Side-chain changes in an antibody Fv designed against RimM

The target was ribosome maturation factor RimM from the Bacteroidota/Chlorobiota group.

Target sequence: MPPPTASTPDDSADPGPDFADVPPTDLVKVGFIFRPHGLDGELKIDPSATDDPARFEVLPTVFVGPHPRRVVRHDIASVRYQKTKRGITVILGLDGIVDRDDAEAVAKMDVFATEAALGLEDDELFADDLVGWTVVTEEGAVQGTVADFMEMPAQDLFVVRTPEDTEAMIPAIDDFIIEIDEEAERIVVRPIDGLMDA

Starting Fv: VH: QVQLVQSGAEVKKPGASVKVSCKASGYGAEEYPIHWVRQAPGQGLEWVGWIIIGIGLTFYAQKFRGRVTMTRDTSISTAYMELSRLRSDDTAVYYCARGAKGIKSGAFAYWGRGTLVTVSS VL: QAVLTQPPSVSGAPGQRVTISCTGSSSSTIANAFVHWYQQLPGTAPKLLIYGNNNRLSGVPDRFSGSKSGTSASLAITGLQAEDEADYYCQSIDLRLLEYVFGGGTQLTVL

Predicted starting complex, target first:
Amino acid sequence: MPPPTASTPDDSADPGPDFADVPPTDLVKVGFIFRPHGLDGELKIDPSATDDPARFEVLPTVFVGPHPRRVVRHDIASVRYQKTKRGITVILGLDGIVDRDDAEAVAKMDVFATEAALGLEDDELFADDLVGWTVVTEEGAVQGTVADFMEMPAQDLFVVRTPEDTEAMIPAIDDFIIEIDEEAERIVVRPIDGLMDA
Amino acid sequence: QVQLVQSGAEVKKPGASVKVSCKASGYGAEEYPIHWVRQAPGQGLEWVGWIIIGIGLTFYAQKFRGRVTMTRDTSISTAYMELSRLRSDDTAVYYCARGAKGIKSGAFAYWGRGTLVTVSS
Amino acid sequence: QAVLTQPPSVSGAPGQRVTISCTGSSSSTIANAFVHWYQQLPGTAPKLLIYGNNNRLSGVPDRFSGSKSGTSASLAITGLQAEDEADYYCQSIDLRLLEYVFGGGTQLTVL
């Protein structure tokens, strides 16, 4: 009899977390669950997969499971740190893991976080990162500063606060956005009658 | 009972350093990060960094790196924040704060009363 | 430029509802991080009201509530009372810098 597939559960009781149908594709291992800590669901974590155990203090959410494609999402309820002879140990409290039995169910599993939550995404400039940048024409004429970015069904828009303290909207497309100068924190635009009059 | 007791007010000249203390007591006092947050008169709150008393781990806001140093004394469960090369715009109330068990990450449930640091010539 | 933007002031009459917004300057803050809210009375330390977007701390009246959508969060106060007159701060994490950030604060006046 071949062994059951990964889809053959232990169906006698609902013994563990239901793994996500579609886990995030960008999970990175940040820790390993040694064992329960105490009786209130806390977990003793080996943080050695990350270069800085302080990262646990800033994470809102982790994913727990035996494999990055077989995980359950948990909000972090508490983080604390202990020093041991072998280094720093993280004591992690997770929403949904409230007693020792819950903690035992996830013992020896890995802990993952998204690249987004770790700040490890590609050096890609997001539109929201442009808020506060100066908006100029190709000739250098100042139009204002970026006040907001609006995602709309038809097209995305930059909201520009003009020197007159009004707001104008510029389509966030290549026809209007000539250059994004990251070093100068400046956006060069093609002026368009009617759009800046709005 | 969690309690954060801060040192008294300080008056300093520009270019000097100041070291303020925060004695932590109650559950998890040496295991939870102790955050430092300052507030200039009439201004908003500004996060400076954190230290974990039990292990000495620190993290500083980029704005303060090179001028702030956080240390601790585990024998009296006390965190320190030292700010060097003081300027007049460092005049502020400096708070210590920490989280609590069962509060989602990053919330500061407990606060010290604050330490006023005045920098004037 | 502020990472988290709040209106400098809001006002309301007793019994009214007010809202205080908190808008992140980039997706590295509010969108992917928790938002917390604090009340500060003059001469006192801040006091946590709402944590994790919408959880009310024990002892906080149920007329205070928090919400989050996209890069924006909101604190709502219904049944406004005179003792609600205070400064209010939102706070989150800038995930790119791993730094805690506060909004600039909102002065609530009860008319």

Every structure and outcome described here was computed, and none was measured.

Round 1 changed I to Q at position H:103 in CDR-H3 and ranked about level with the starting design. (H: and L: mark the binder's heavy and light chains, each numbered sequentially; target residues have no prefix.) The isoleucine had only grazed A77 and S78, whereas the glutamine made a backbone-to-backbone hydrogen bond with A77. That bond did not use the new amide side chain, and the start remained the incumbent.

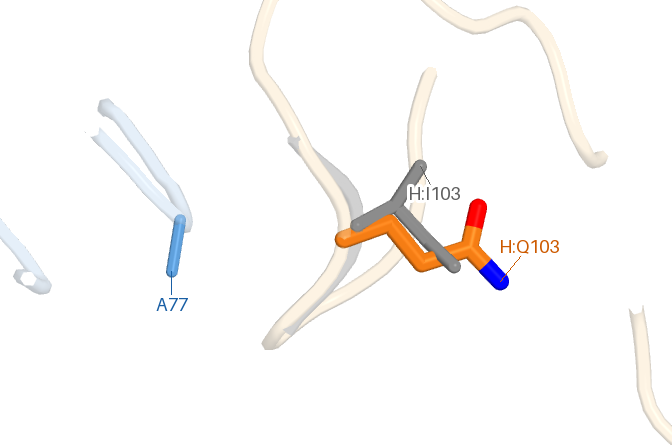
I to Q at H:103 beside A77, with the old binder laid onto the new pose; close-ups show the old side chain in gray, the new in orange and target residues in blue. Throughout, dashed lines are the polar contacts of just the one model drawn; the text follows the consensus of the predictions, so the two can differ.

Round 2, K to D at position H:101, also left the prediction essentially unmoved and was not kept. This CDR-H3 lysine had formed a salt bridge with D40 in a target loop, while the aspartate sat near the like charge of E42. Tolerance of a full charge reversal suggested that the bridge contributed little.

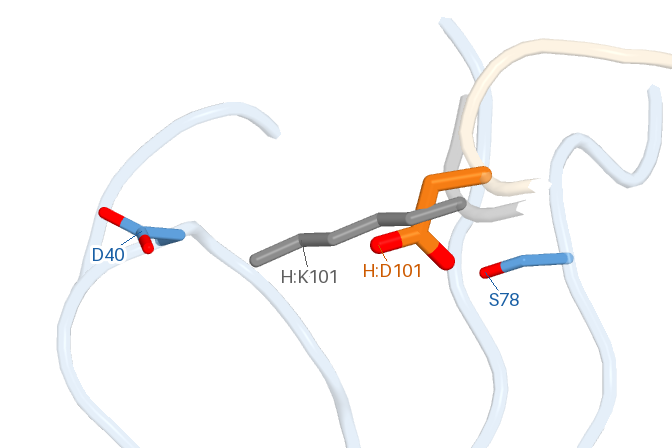
K to D at H:101, with target residues D40 and S78.

Round 3 combined E to K at position H:31 with Y to W at position H:32, and came out far behind in the prediction. In CDR-H1, H:E31 had held a target strand through a salt bridge to R80, a backbone hydrogen bond with Y81 and a hydrogen bond to Q82, while H:Y32 lay against R80. The variant could not be placed reliably, so its contacts were unknown. Repulsion between the lysine and R80 was a plausible cause, but this round did not separate the two changes.

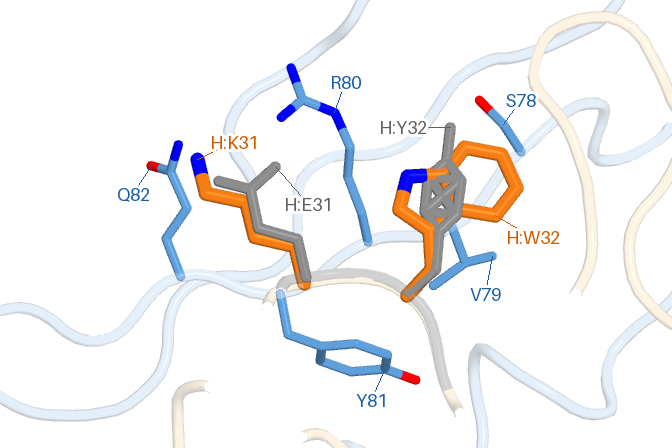
E to K at H:31 and Y to W at H:32, laid onto the earlier design's pose beside S78 through Q82.

In round 4, I to A at position L:93 was strongly favored by the calculation and gave a new incumbent. Both side chains touched V58 on a target helix, so the difference appeared around this CDR-L3 site. H:F59 gained packing with A54, L:N32 with A116 and L:Y100 with E57, while H:E31 stopped packing against Y81 and H:P33 against E57. The branched isoleucine may have been too bulky here, with alanine letting the surrounding loops settle against the target's helices.

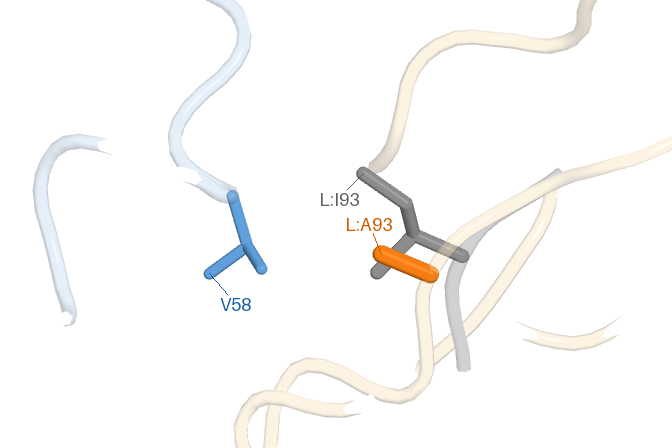
I to A at L:93, next to target residue V58.

Round 5 paired Y to W at position H:32 with F to D at position L:34; it ranked about the same, and the incumbent stayed. Tryptophan rested on R80 as tyrosine had. In CDR-L1, the aspartate kept the phenylalanine's contact with P60 but not with D75. H:K104 exchanged its salt bridges to D75 and D95 for a hydrogen bond to the P60 backbone, and L:Y100 lost a hydrogen bond to E57. Since H:W32 was accommodated here, the lysine became the likelier source of trouble in round 3.

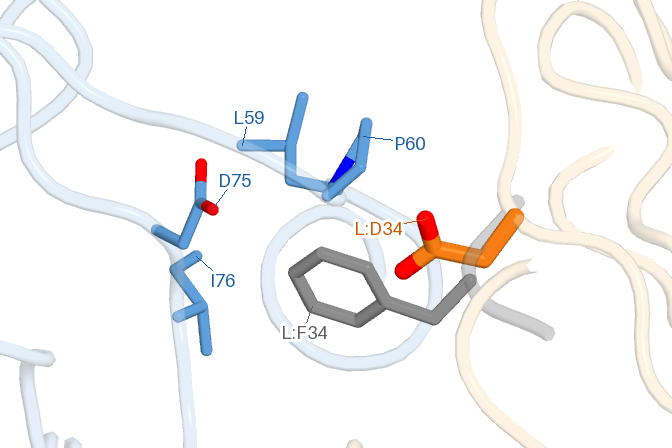
F to D at L:34, with L59, P60, D75 and I76 of the target.

With I to D at position H:55 in round 6, the modelled interface deteriorated. The CDR-H2 isoleucine had spanned Y81, Q82 and K83, whereas aspartate touched only K83 and formed no salt bridge with it. This stretch of strand seemed to need nonpolar cover more than an opposite charge.

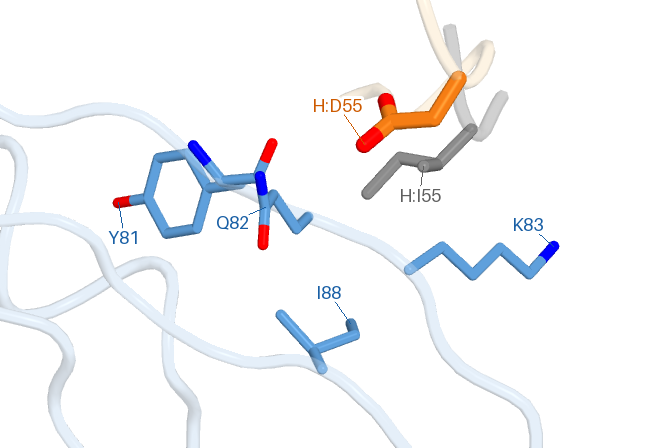
I to D at H:55, facing Y81, Q82, K83 and I88.

Round 7 changed I to V at position H:52 and F to I at position H:59, came out ahead in the prediction and became the incumbent. Both CDR-H2 positions kept their partners, Y81 and A54 respectively, with smaller hydrophobic side chains. Elsewhere, H:P33 and H:H35 came to pack against E57 and H:Y27 gained a hydrogen bond to E42, while L:Y100 lost one to E57. Reduced bulk may have seated the heavy chain better, though neither change could be credited alone.

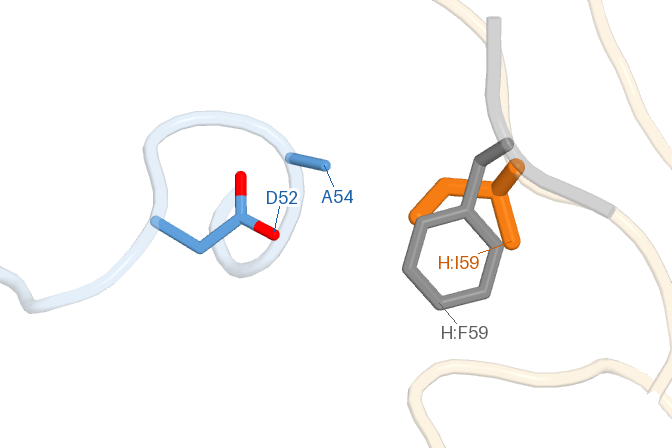
F to I at H:59, near target residues D52 and A54.

Round 8, Y to R at position H:27, was computed to be neutral and was not adopted. The CDR-H1 tyrosine had hydrogen-bonded to E42 and R80. Arginine found no lasting partner, and L:N32 slipped off A116, so these contacts appeared dispensable.

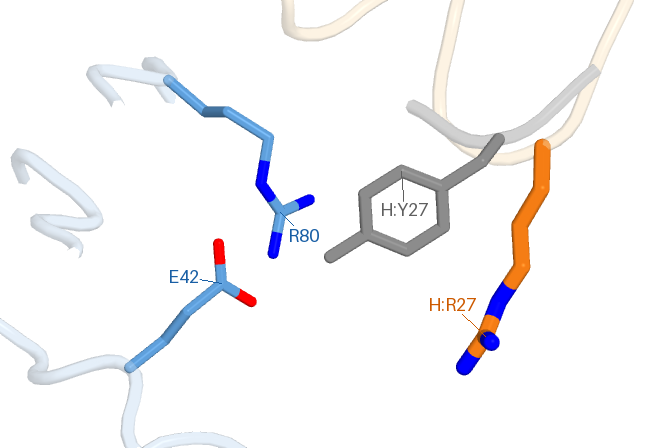
Y to R at H:27, with target residues E42 and R80.

In round 9, S to Y at position H:105 ranked worse than the incumbent. This CDR-H3 serine had nestled against I76 and hydrogen-bonded to the backbones of I76 and E57. Tyrosine preserved those links and added contacts across F56, E57, V58 and V79. However, H:I103 lost its backbone bond with A77, H:K104 its packing with D75 and H:H35 its packing with E57. The large ring probably made its own contacts at the expense of its neighbors' fit.

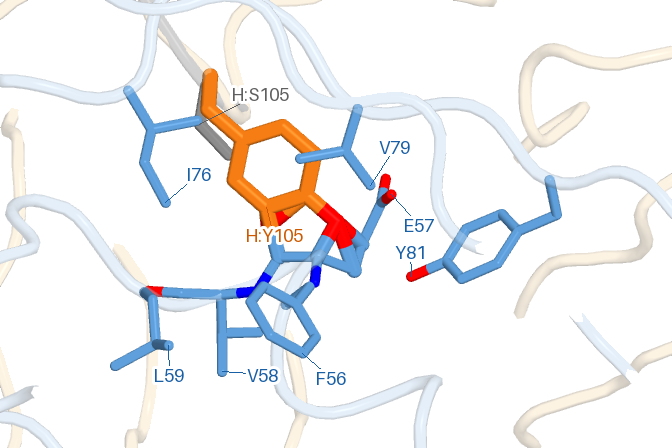
S to Y at H:105, among F56, E57, V58, I76 and V79.

Round 10 changed L to Y at position L:95 and was disfavored by the calculation. Leucine had bridged V58 and A117 from CDR-L3. Tyrosine reached along A116, A117 and G119 and hydrogen-bonded to the A116 backbone, but let go of V58. H:H35 and L:N32 also lost packing, despite gains for H:K101 at D40 and L:Y100 at E57. An aliphatic side chain touching both helical patches seemed the better fit.

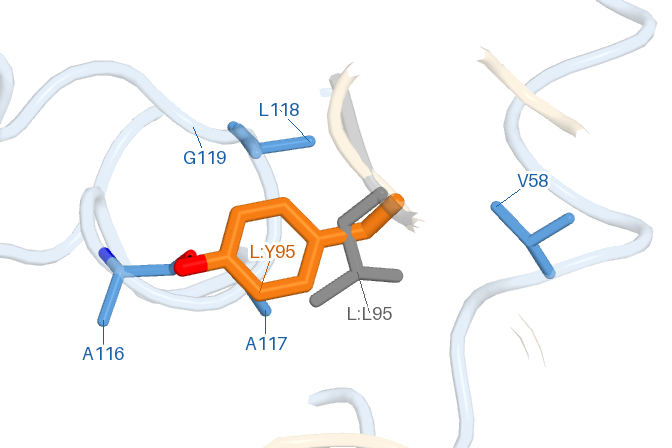
L to Y at L:95, with V58 and the stretch from A116 to G119.

Round 11, E to N at position H:31, came out even in the prediction, and glutamate was retained. Asparagine replaced the salt bridge to R80 with a hydrogen bond and kept the backbone pairing with Y81, while giving up Q82. A negative charge therefore looked optional, provided a polar side chain could still engage R80.

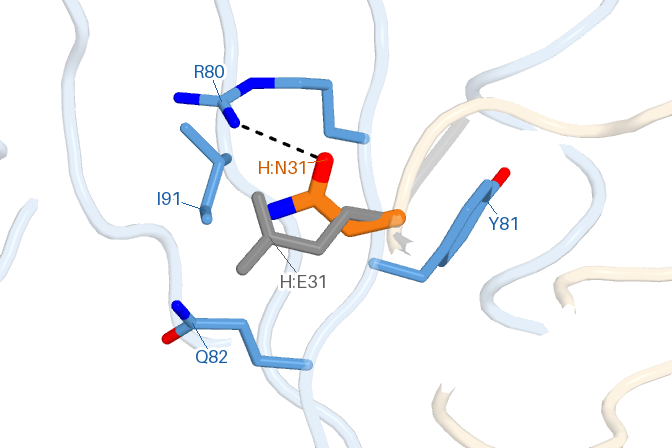
E to N at H:31, beside R80, Y81 and Q82.

The calculation was likewise indifferent to Y to W at position H:27 in round 12, and the incumbent stood. Tryptophan leaned on R80 in place of the tyrosine's hydrogen bonds to E42 and R80. Together with the arginine result, this suggested a permissive position.

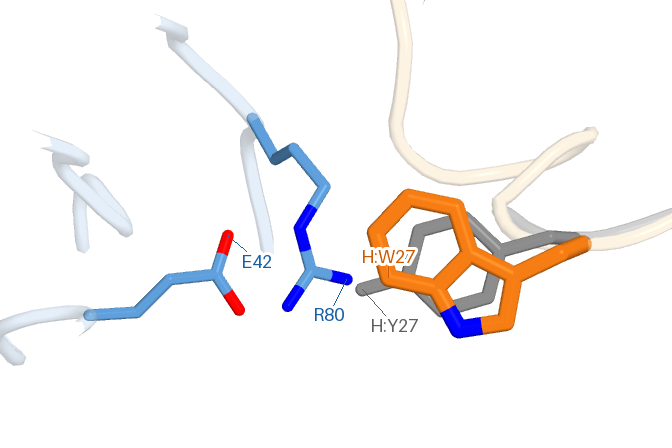
Y to W at H:27 near E42 and R80, with the old binder laid onto the new pose.

Round 13 joined I to V at position H:55 with K to N at position H:101 and ranked alongside the incumbent without replacing it. Valine covered Q82, K83 and I88 as isoleucine had, and also touched Y81. Asparagine traded the D40 salt bridge for a hydrogen bond to S78, while H:L57 met A54 and H:H35 left E57. The result was consistent with a preference for nonpolar character at H:55 and little need for charge at H:101.

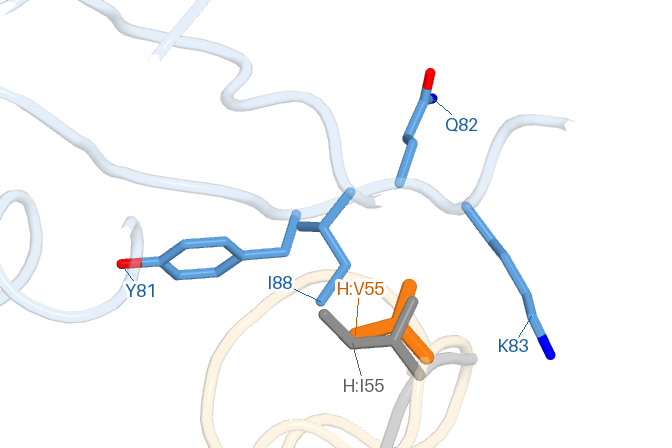
I to V at H:55, against Y81, Q82, K83 and I88.

In round 14, E to R at position L:99 was computed to be unfavorable. Either side chain merely brushed V58 from CDR-L3. L:R96 gained a salt bridge with D129 and L:Y100 a hydrogen bond to E57, while H:H35 lost its packing there. These contacts did not clearly explain the outcome.

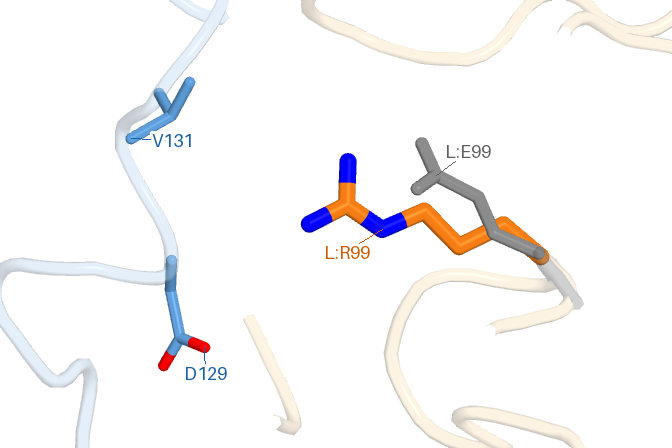
E to R at L:99 with D129 and V131, the old binder laid onto the new pose.

Round 15 changed S to D at position H:105 and F to Y at position L:34, and the pair came out behind in the prediction. Aspartate packed among E57, I76 and V79, but lost the serine's bonds to the target backbone and brought a negative charge close to E57. Tyrosine stayed on P60, left D75 and hydrogen-bonded to the backbones of P60 and I76. Among other shifts, H:I103 and H:H35 lost the same contacts as in round 9. Charge repulsion was a reasonable suspect, although neither change was tested alone.

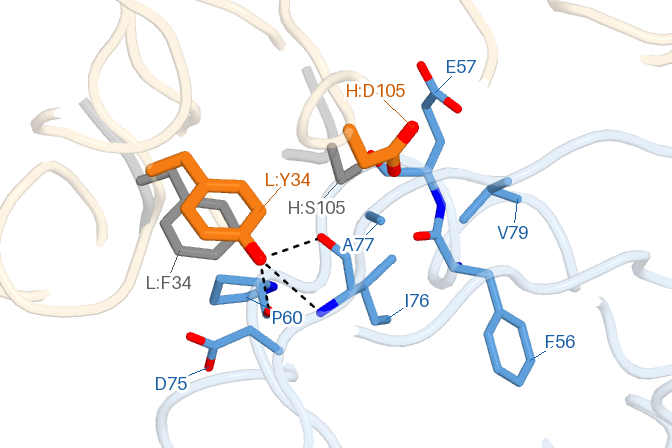
S to D at H:105 and F to Y at L:34, with E57, P60, D75, I76 and V79.

In round 16, with Y to T at position L:100, the modelled interface improved and the change was kept. The CDR-L3 tyrosine had packed against E57 and V58 and hydrogen-bonded to the E57 backbone, whereas threonine had no persistent contact with the target. Lost contacts could not explain a gain, though removing the ring may have eased crowding beside the helix.

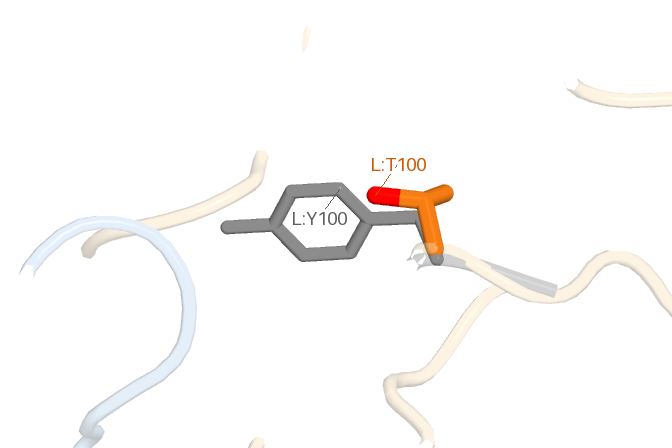
Y to T at L:100, with the old binder laid onto the new pose and no target residue near enough to draw.

That variant was the best overall and ranked far better than the start, with a confidently predicted interface. It carried I to A at position L:93, I to V at position H:52, F to I at position H:59 and Y to T at position L:100.

Final Fv: VH: QVQLVQSGAEVKKPGASVKVSCKASGYGAEEYPIHWVRQAPGQGLEWVGWIVIGIGLTIYAQKFRGRVTMTRDTSISTAYMELSRLRSDDTAVYYCARGAKGIKSGAFAYWGRGTLVTVSS VL: QAVLTQPPSVSGAPGQRVTISCTGSSSSTIANAFVHWYQQLPGTAPKLLIYGNNNRLSGVPDRFSGSKSGTSASLAITGLQAEDEADYYCQSADLRLLETVFGGGTQLTVL

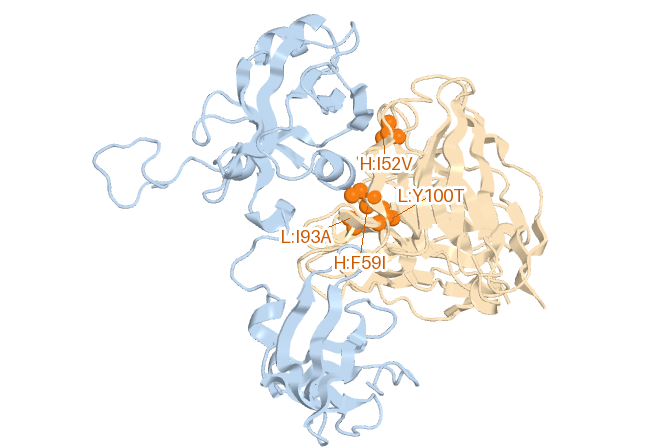
The final complex, with the target in pale blue, the binder in pale orange and side chains that differ from the start as orange spheres.

Overall, the predictions favored compact side chains around the target helix from A54 to V58: alanine at L:93, threonine at L:100 and, as a pair, isoleucine at H:59 with valine at H:52 on Y81. H:P33, H:H35 and H:W50 surrounded E57 in the final model. Aliphatic residues were preferred at L:95, between V58 and A117, and at H:55, over Y81, Q82, K83 and I88. Along the target's strands, the calculations supported glutamate or asparagine at H:31 facing R80, and a small, neutral serine at H:105, where CDR-H3 paired with the backbone of I76 and A77. H:27 and H:101 left room for variation.

The predictions argued against aspartate at H:55, tyrosine at H:105 or L:95, and arginine at L:99. On the evidence of paired changes only, they also cautioned against a positive charge at H:31 and a negative one at H:105. Extra contacts from a larger residue were a poor guide to predicted binding, and every change carried forward made a side chain smaller.